Scientist: An aspartate on one of the target's helices sits cupped by our nanobody's CDR2 loop. The target is an archaeal muconolactone isomerase domain-containing protein.

Its sequence is: MDFLVLMKLSEEGVGETVEENRNILEKLIIPSIEELEKMEKKNMVRGGFFEGQRSAAFIFSVSSGEELDDILAALPISAVFGMESIPIESIGDALERDRKALESLRKA

The starting nanobody is: QVQLQESGGGLVQPGGSLRLSCAASGYDFVSFSMNWVRQAPGEGREWVSGISRKGSSTYYADSVKGRFTIARDNVKNTLYLLMDSLKSDDTAVYYCARGYFNKDGEVVLLYWGQGTQVTVSS

Structure prediction before any mutation:
Amino acid sequence: MDFLVLMKLSEEGVGETVEENRNILEKLIIPSIEELEKMEKKNMVRGGFFEGQRSAAFIFSVSSGEELDDILAALPISAVFGMESIPIESIGDALERDRKALESLRKA
Amino acid sequence: QVQLQESGGGLVQPGGSLRLSCAASGYDFVSFSMNWVRQAPGEGREWVSGISRKGSSTYYADSVKGRFTIARDNVKNTLYLLMDSLKSDDTAVYYCARGYFNKDGEVVLLYWGQGTQVTVSS
């Protein structure tokens, strides 16, 4: 199953001091990117961070929405990035669905 | 700004039950995982339980497994902790918290409320 995941840095995820920002980078952001890189090498995720801003879009290939929710909760970046997941229908399934819908309308 | 307001604490006898609530505001509650942590007098903070954004995954410290239940209501922006079979060792201030946790027990907490006192004594 494929999901679009949108990640957006929350305002409260920006540190007020150099030390806070270093800790956010060292303990939250970098470890999360390392984990995402491991998943990418396994073809579990594709996407990236937007250039010039702290937002990201990824497509995750997982067995269920519950597995995805667990993976996202385990990423340290989830402490400072809000996350939204949207299930993706394949182009082929969408085409099949709409061809059947057209057939129904023609029989009416 | 993130605001977390805990309630539902109190005095209870050993073996008793309590339900804690946490009203969350000032951020998009449904976009974040949530946690309960506690702190007994003279002790460090102890992570108690965590719940994923949609509530499909729940996690518990070994000390509370089978006795505590975490839940969330994403319509009301509220986090809950149902505590059963309470013991004297459960006496602490309980905090609702937004942060990161993992299965290896690593926890980074960024925001928490004022806390609610739970006291278990005969």
């Amino acid at each position: 199953m494929d999901f679009l995941v949108l990640m957006k840095l929350s305002e409260e995820g920006v540190g007020e001091t150099v030390e806070e920002n270093r800790n956010i980078l060292e303990k939250l952001i970098i470890p999360s990117i390392e984990e995402l890189e491991k998943m990418e090498k396994k073809n579990m995720v594709r996407g990236g961070f937007f250039e010039g801003q702290r937002s990201a879009a990824f497509i995750f290939s997982v067995s269920s929405g519950e597995e995805l929710d667990d993976i996202l909760a385990a990423l340290p970046i989830s402490a400072v990035f809000g996350m939204e997941s949207i299930p993706i229908e394949s182009i082929g399934d969408a085409l099949e669905r709409d061809r059947k819908a057209l057939e129904s309308l023609r029989k009416a | 700004q993130v605001q977390l307001q805990e309630s539902g604490g109190g005095l209870v006898q050993p073996g008793g039950s309590l339900r804690l609530s946490c009203a969350a505001s000032g951020y998009d509650f449904v976009s974040f995982s949530m946690n309960w942590v506690r702190q007994a007098p003279g002790e460090g903070r102890e992570w108690v339980s965590g719940i994923s954004r949609k509530g499909s995954s729940t996690y518990y410290a070994d000390s509370v497994k089978g006795r505590f239940t975490i839940a969330r209501d994403n319509v009301k922006n509220t986090l809950y902790l149902l505590m059963d079979s309470l013991k004297s060792d459960d006496t602490a201030v309980y905090y609702c918290a937004r942060g990161y946790f993992n299965k290896d027990g690593e926890v980074v907490l960024l925001y928490w409320g004022q806390g609610t006192q739970v006291t278990v004594s005969s």

Colleague: That is the target's Asp69. Numbering is sequential along each chain, with no antibody scheme. The structures are computed, and every verdict on binding is a prediction from a modelled interface rather than a measurement.

Scientist: In the binder's CDR1, Ser31 lies against target Gly82 and shares a backbone hydrogen bond with Met83. How would a version with Ser31→Phe compare?

Colleague: Predicted affinity is lower, so the starting design remains the baseline. No reliable pose emerges, but a ring may not fit where the backbones meet.

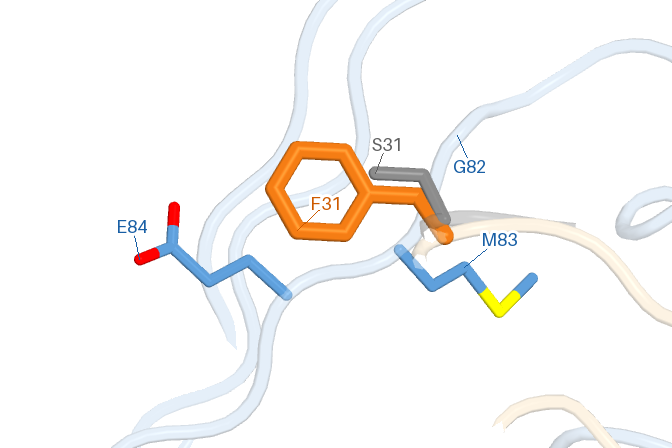
Ser31→Phe beside target Gly82 and Met83, with the old side chain gray, the new one orange and target residues blue. Only one of the repeated predictions is pictured each time, with dashes for its possible hydrogen bonds; the text goes by what most predictions agree on, which may be fewer bonds.

Scientist: In CDR3, Gly99 grazes target Ala79, and Tyr100 rests on Ala74, Leu75 and Pro76. What do Gly99→Leu and Tyr100→Leu do together?

Colleague: They severely impair predicted binding and are dropped. The pose is uncertain, and either crowding at 99 or losing the ring could be responsible.

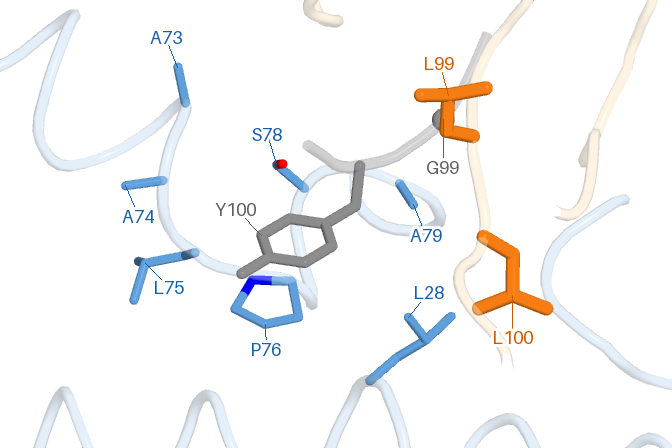
Gly99→Leu and Tyr100→Leu, laid onto the baseline pose, near target Ala74, Pro76 and Ala79.

Scientist: CDR1's Phe32 sits against target Val80, Phe81 and Gly82. How does Phe32→Tyr change affinity?

Colleague: It is predicted to change little, so phenylalanine stays. Tyrosine still covers Phe81 and Gly82, and a hydrogen bond to the Gly82 backbone may offset losing Val80.

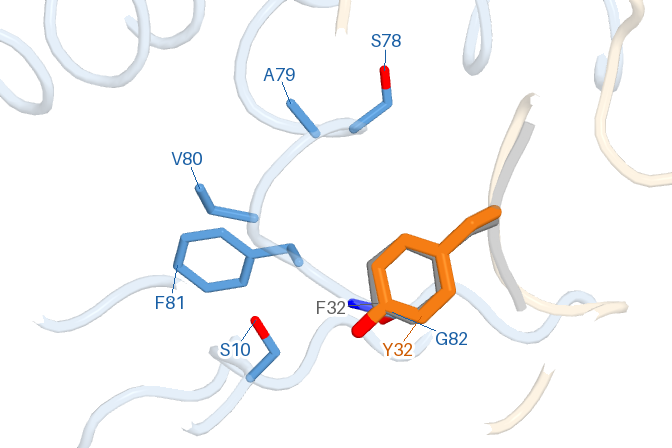
Phe32→Tyr with target Val80, Phe81 and Gly82.

Scientist: Imagine replacing the rings that touch target Phe81 and Pro76, through Phe32→Val and Tyr100→Leu.

Colleague: Expected affinity is far lower, and the baseline holds. There is no dependable pose. Smaller side chains may cover the surface poorly, but the trial cannot separate the mutations.

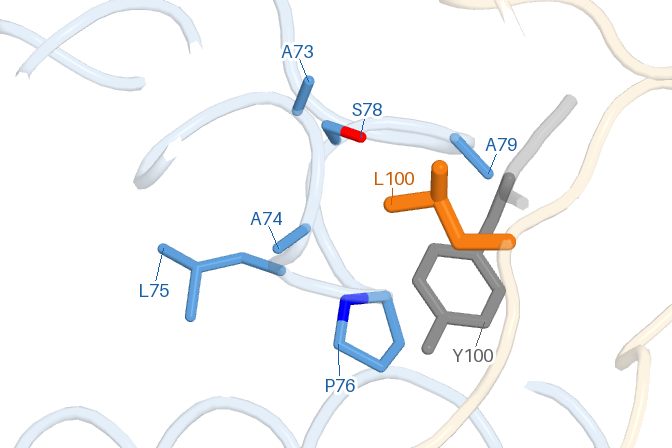
Tyr100→Leu near target Ala74, Leu75 and Pro76.

Scientist: CDR2's Arg53 forms a salt bridge with target Asp69, leans on Met83, and hydrogen-bonds to its backbone and to Ser85. What does Arg53→Gln do?

Colleague: It leaves modelled binding about the same, and arginine stays. Glutamine keeps the Met83 hydrogen bond and reaches Asp69 through its own backbone, while binder Tyr100 gains a bond to the target's Ala74 backbone. These may compensate for the lost salt bridge.

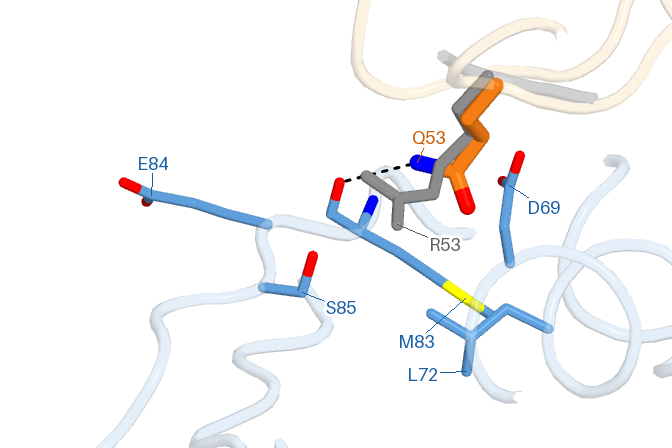
Arg53→Gln with target Asp69, Met83 and Ser85.

Scientist: Back where the binder meets target Gly82 and Met83, how does Ser31→Leu change affinity?

Colleague: It lowers predicted affinity sharply, so serine stays. Again the pose is unresolved. Both replacements suggest little room for hydrophobic bulk, though that doesn't explain why leucine fares worse than phenylalanine.

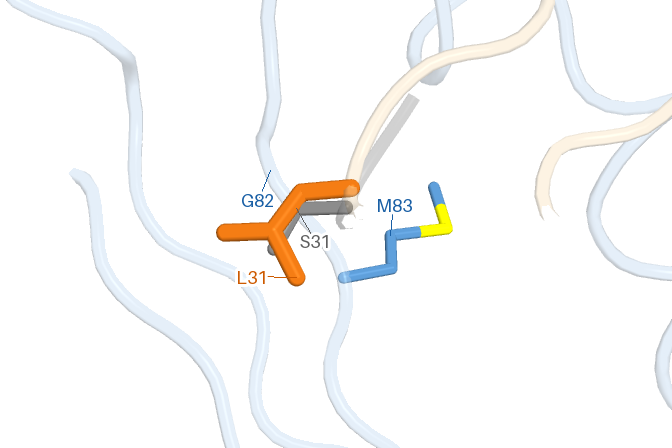
Ser31→Leu beside target Gly82 and Met83.

Scientist: CDR3's Leu110 just brushes target Ala79 and Val80. How would Leu110→Asp compare?

Colleague: Computed affinity is much lower, and leucine stays. Without a trustworthy pose, I can only infer that a charge is costly beside those nonpolar side chains.

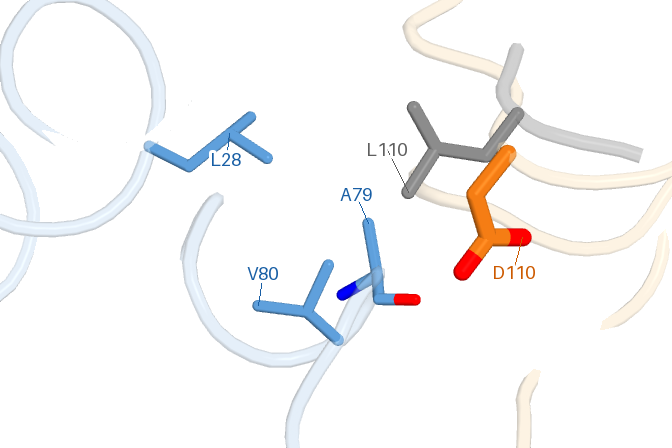
Leu110→Asp, laid onto the baseline pose, near target Leu28, Ala79 and Val80.

Scientist: What does Phe32→Leu do, at the binder's contact with target Val80, Phe81 and Gly82?

Colleague: It impairs predicted binding and is set aside. Its placement is unclear, but since tyrosine is tolerated, a flat ring probably matters beyond hydrophobicity alone.

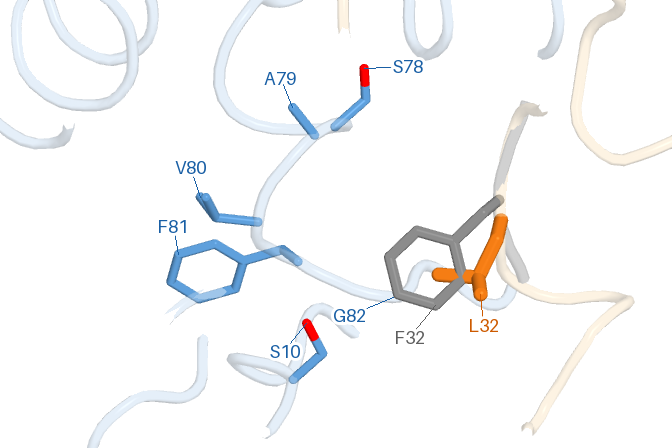
Phe32→Leu with target Val80, Phe81 and Gly82.

Scientist: CDR2's Lys54 hydrogen-bonds to target Ser85 and, through its backbone, to Asp69. How does Lys54→Arg change affinity?

Colleague: It raises predicted affinity and enters the baseline, although the arginine makes no lasting target contact. Binder Phe32 gains target Ala79, binder Tyr100 replaces Val108 against target Leu28, and binder Ser56 leaves target Glu66. The loops may settle differently, but the contacts offer no clear explanation.

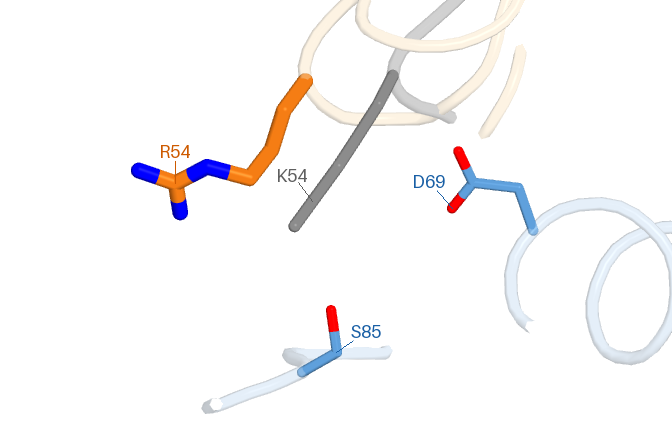
Lys54→Arg near target Asp69 and Ser85.

Scientist: The binder's Phe32 now spans target Ala79 through Gly82. How would a version with Phe32→Asn compare?

Colleague: Expected affinity is far lower, so the ring stays. No pose is convincing, but a small polar amide presumably cannot replace broad aromatic packing.

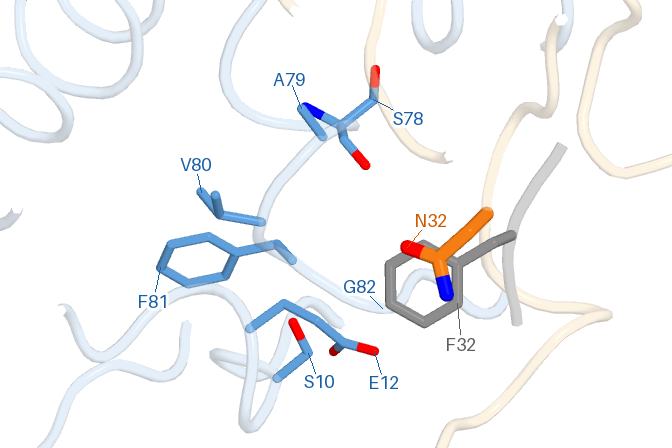
Phe32→Asn with target Ala79, Val80, Phe81 and Gly82.

Scientist: The binder's Tyr100 now lies against target Leu28 and Pro76. What does Tyr100→Gly do?

Colleague: It greatly impairs modelled binding and is dropped. Glycine only skims target Ser78 and Ala79, although binder Val108 returns to Leu28. Removing the ring probably uncovers a hydrophobic patch and may loosen the loop.

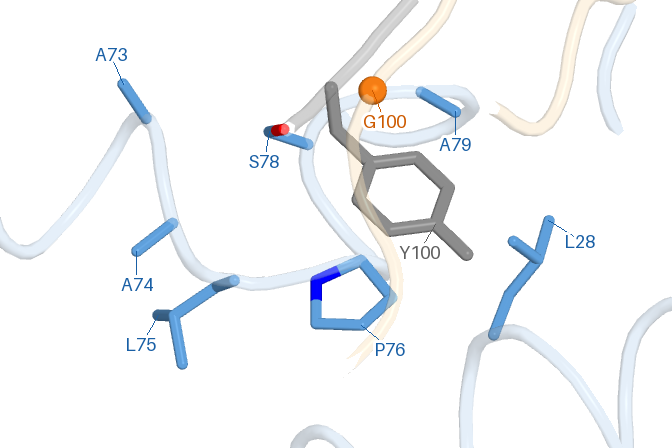
Tyr100→Gly with target Leu28, Pro76, Ser78 and Ala79.

Scientist: Neither CDR1's Ser33 nor CDR3's Val107 touches the target consistently. How do Ser33→Pro and Val107→Ala change affinity?

Colleague: They raise predicted affinity, and both join the baseline. Proline nestles against target Ala73 and Ser78, while Ala107 stays unengaged. Binder Arg54 and Ser56 gain contact with target Asp69 and Glu66 respectively, and binder Tyr111 loses a hydrogen bond to the target's Glu12 backbone. Proline's packing may help, but this trial cannot apportion credit.

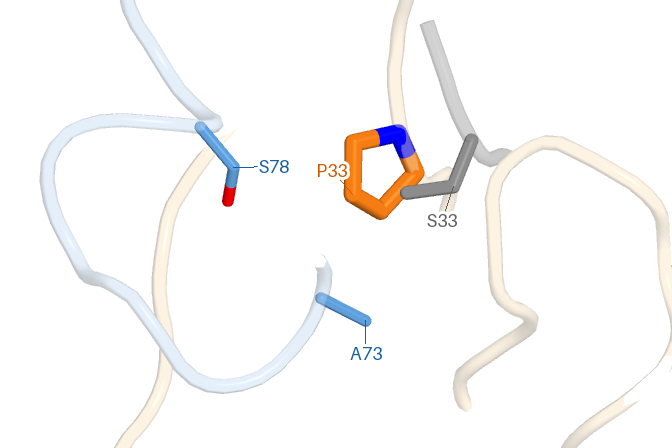
Ser33→Pro beside target Ala73 and Ser78.

Scientist: The binder's Leu110 now rests on target Ala79 and Val80. Imagine Leu110→Met.

Colleague: Computed affinity is comparable, and leucine stays. Methionine holds no steady contact, so being nonpolar and free of rigid bulk may matter more than exact packing.

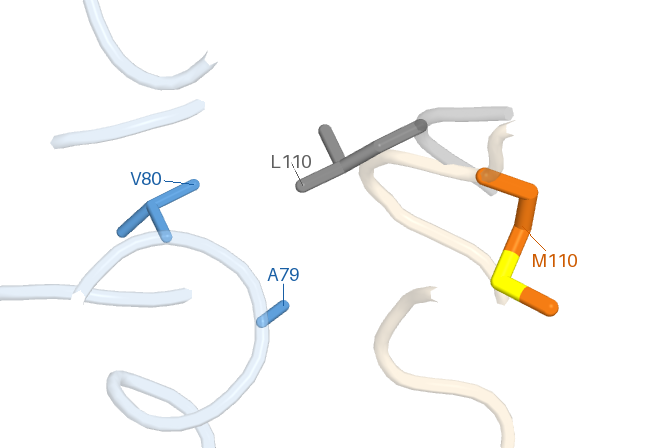
Leu110→Met near target Ala79 and Val80.

Scientist: CDR2's Ser57 sits against target Asp70. What does Ser57→Ala do?

Colleague: It enhances predicted binding and is carried forward. Alanine keeps that contact, and binder Tyr111 regains its bond to the target's Glu12 backbone. Shedding a hydroxyl with no target partner may make burial cheaper.

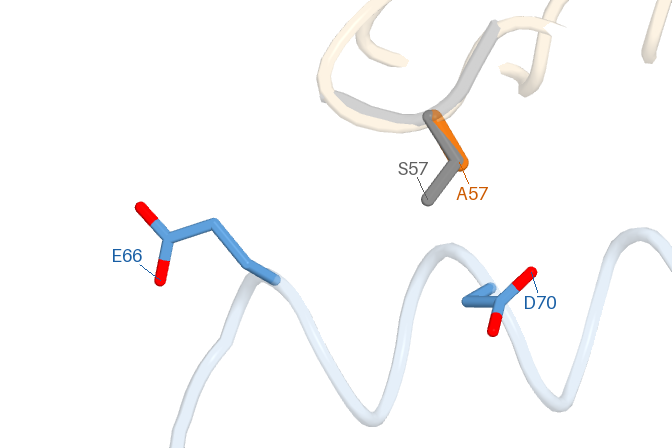
Ser57→Ala near target Glu66 and Asp70.

Scientist: CDR1's Asp28 has no regular contact with the target. How does Asp28→Asn change affinity?

Colleague: It is expected to stay about level, so aspartate remains. Asparagine is equally unengaged, which probably makes this charge unimportant.

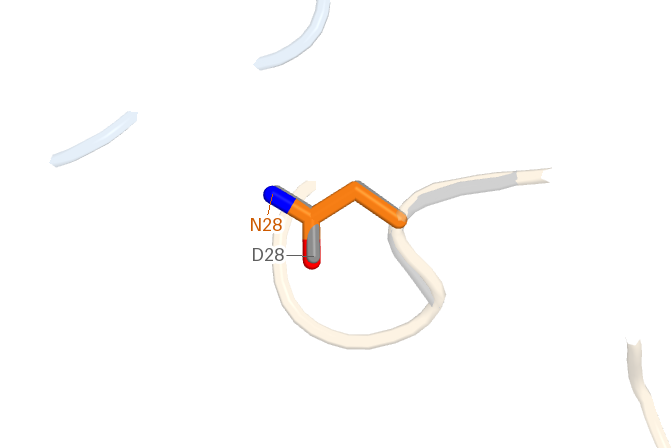
Asp28→Asn, with no target residue close enough to draw.

Scientist: The binder's Pro33 touches target Ala73 and Ser78. How would Pro33→Ser alone compare?

Colleague: Predicted affinity is far lower, and proline stays. Serine loses both contacts. With Ala107 still present, this isolates proline's contribution, probably a combination of packing and a stiffer backbone.

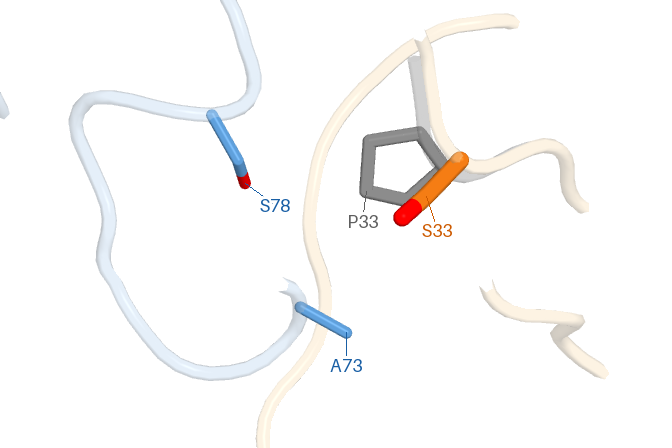
Pro33→Ser beside target Ala73 and Ser78.

Scientist: The binder's Arg54 now lies against target Asp69 and bonds to it through the backbone. What does Arg54→Lys do?

Colleague: It leaves modelled binding roughly unchanged, and arginine stays. Lysine keeps those contacts and adds a hydrogen bond to target Ser85. Arginine's earlier advantage seems to depend on the surrounding sequence.

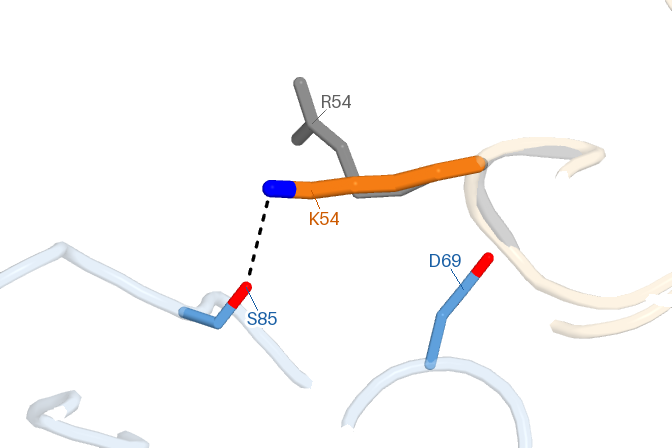
Arg54→Lys with target Asp69 and Ser85.

Scientist: CDR3's Arg98 presses against target Glu12 in a salt bridge and hydrogen-bonds to Ser10 and the Ala79 backbone. How does Arg98→Asn change affinity when paired with Arg54→Leu, beside target Asp69?

Colleague: The pair lowers predicted affinity steeply and is dropped. The pose is unreliable. Losing Arg98's polar network is a plausible cause, but neither mutation is isolated.

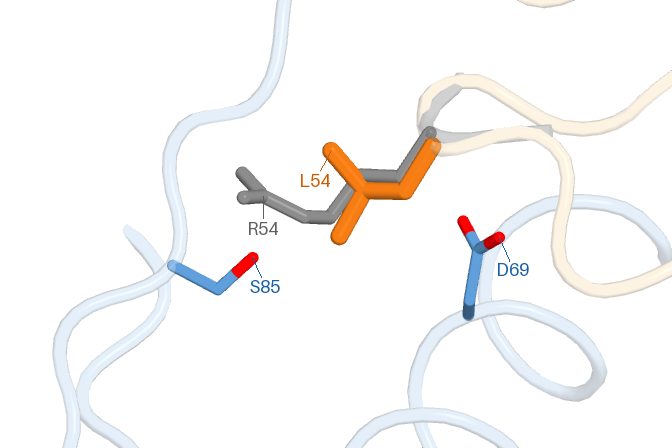
Arg54→Leu near target Asp69 and Ser85.

Scientist: Binder Gly99 grazes target Ala79, and binder Leu110 meets Ala79 and Val80. Imagine Gly99→Leu with Leu110→Phe.

Colleague: Expected affinity is far lower, so the baseline stands. With no settled pose, crowding near Ala79 is only a guess, and either mutation could cause it.

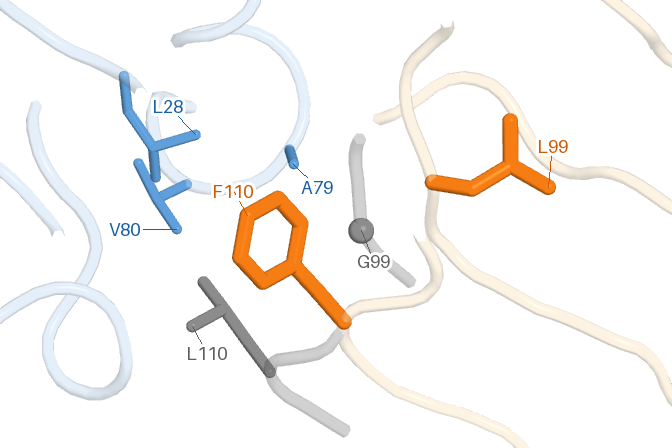
Gly99→Leu and Leu110→Phe near target Leu28, Ala79 and Val80.

Scientist: Which design is best overall?

Colleague: The one carrying Ser33→Pro, Lys54→Arg, Ser57→Ala and Val107→Ala. Its predicted binding is far better than the starting design's, with moderate confidence in the interface.

Its sequence is: QVQLQESGGGLVQPGGSLRLSCAASGYDFVSFPMNWVRQAPGEGREWVSGISRRGSATYYADSVKGRFTIARDNVKNTLYLLMDSLKSDDTAVYYCARGYFNKDGEAVLLYWGQGTQVTVSS

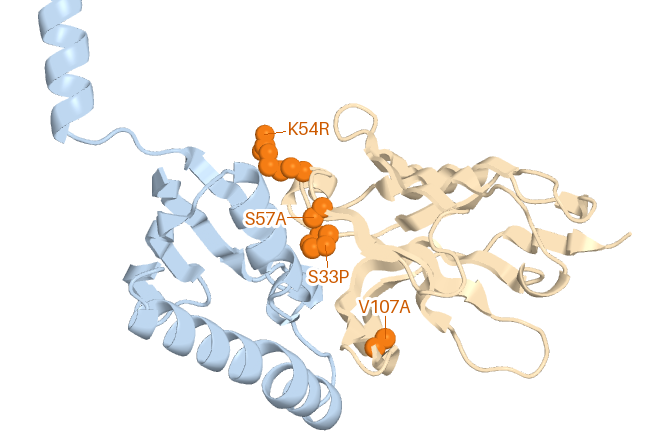
The final complex, with the target pale blue, the binder pale orange and side chains that differ from the start as orange spheres.

Scientist: So what does this target want from a binder?

Colleague: The predictions favor rings against its largely nonpolar surface. That means phenylalanine or tyrosine at binder position 32 over target Phe81 and Gly82, proline at 33 against Ala73 and Ser78, and tyrosine at 100 against Leu28 and Pro76. They also favor a small serine at 31, where the backbones pair, alanine at 57 against target Asp70, and leucine or methionine at 110.

Around that core, the models place CDR2 hydrogen bonds on target Asp69, and binder Arg98 on target Glu12. CDR2 allows some choice, with arginine or glutamine at 53 and, in the final setting, arginine or lysine at 54.

The predictions argue against hydrophobic bulk at 31, a negative charge at 110, and removing the rings at 32, 33 or 100. Keeping the binder's Arg98 and Gly99 is also prudent, though that evidence comes only from paired mutations.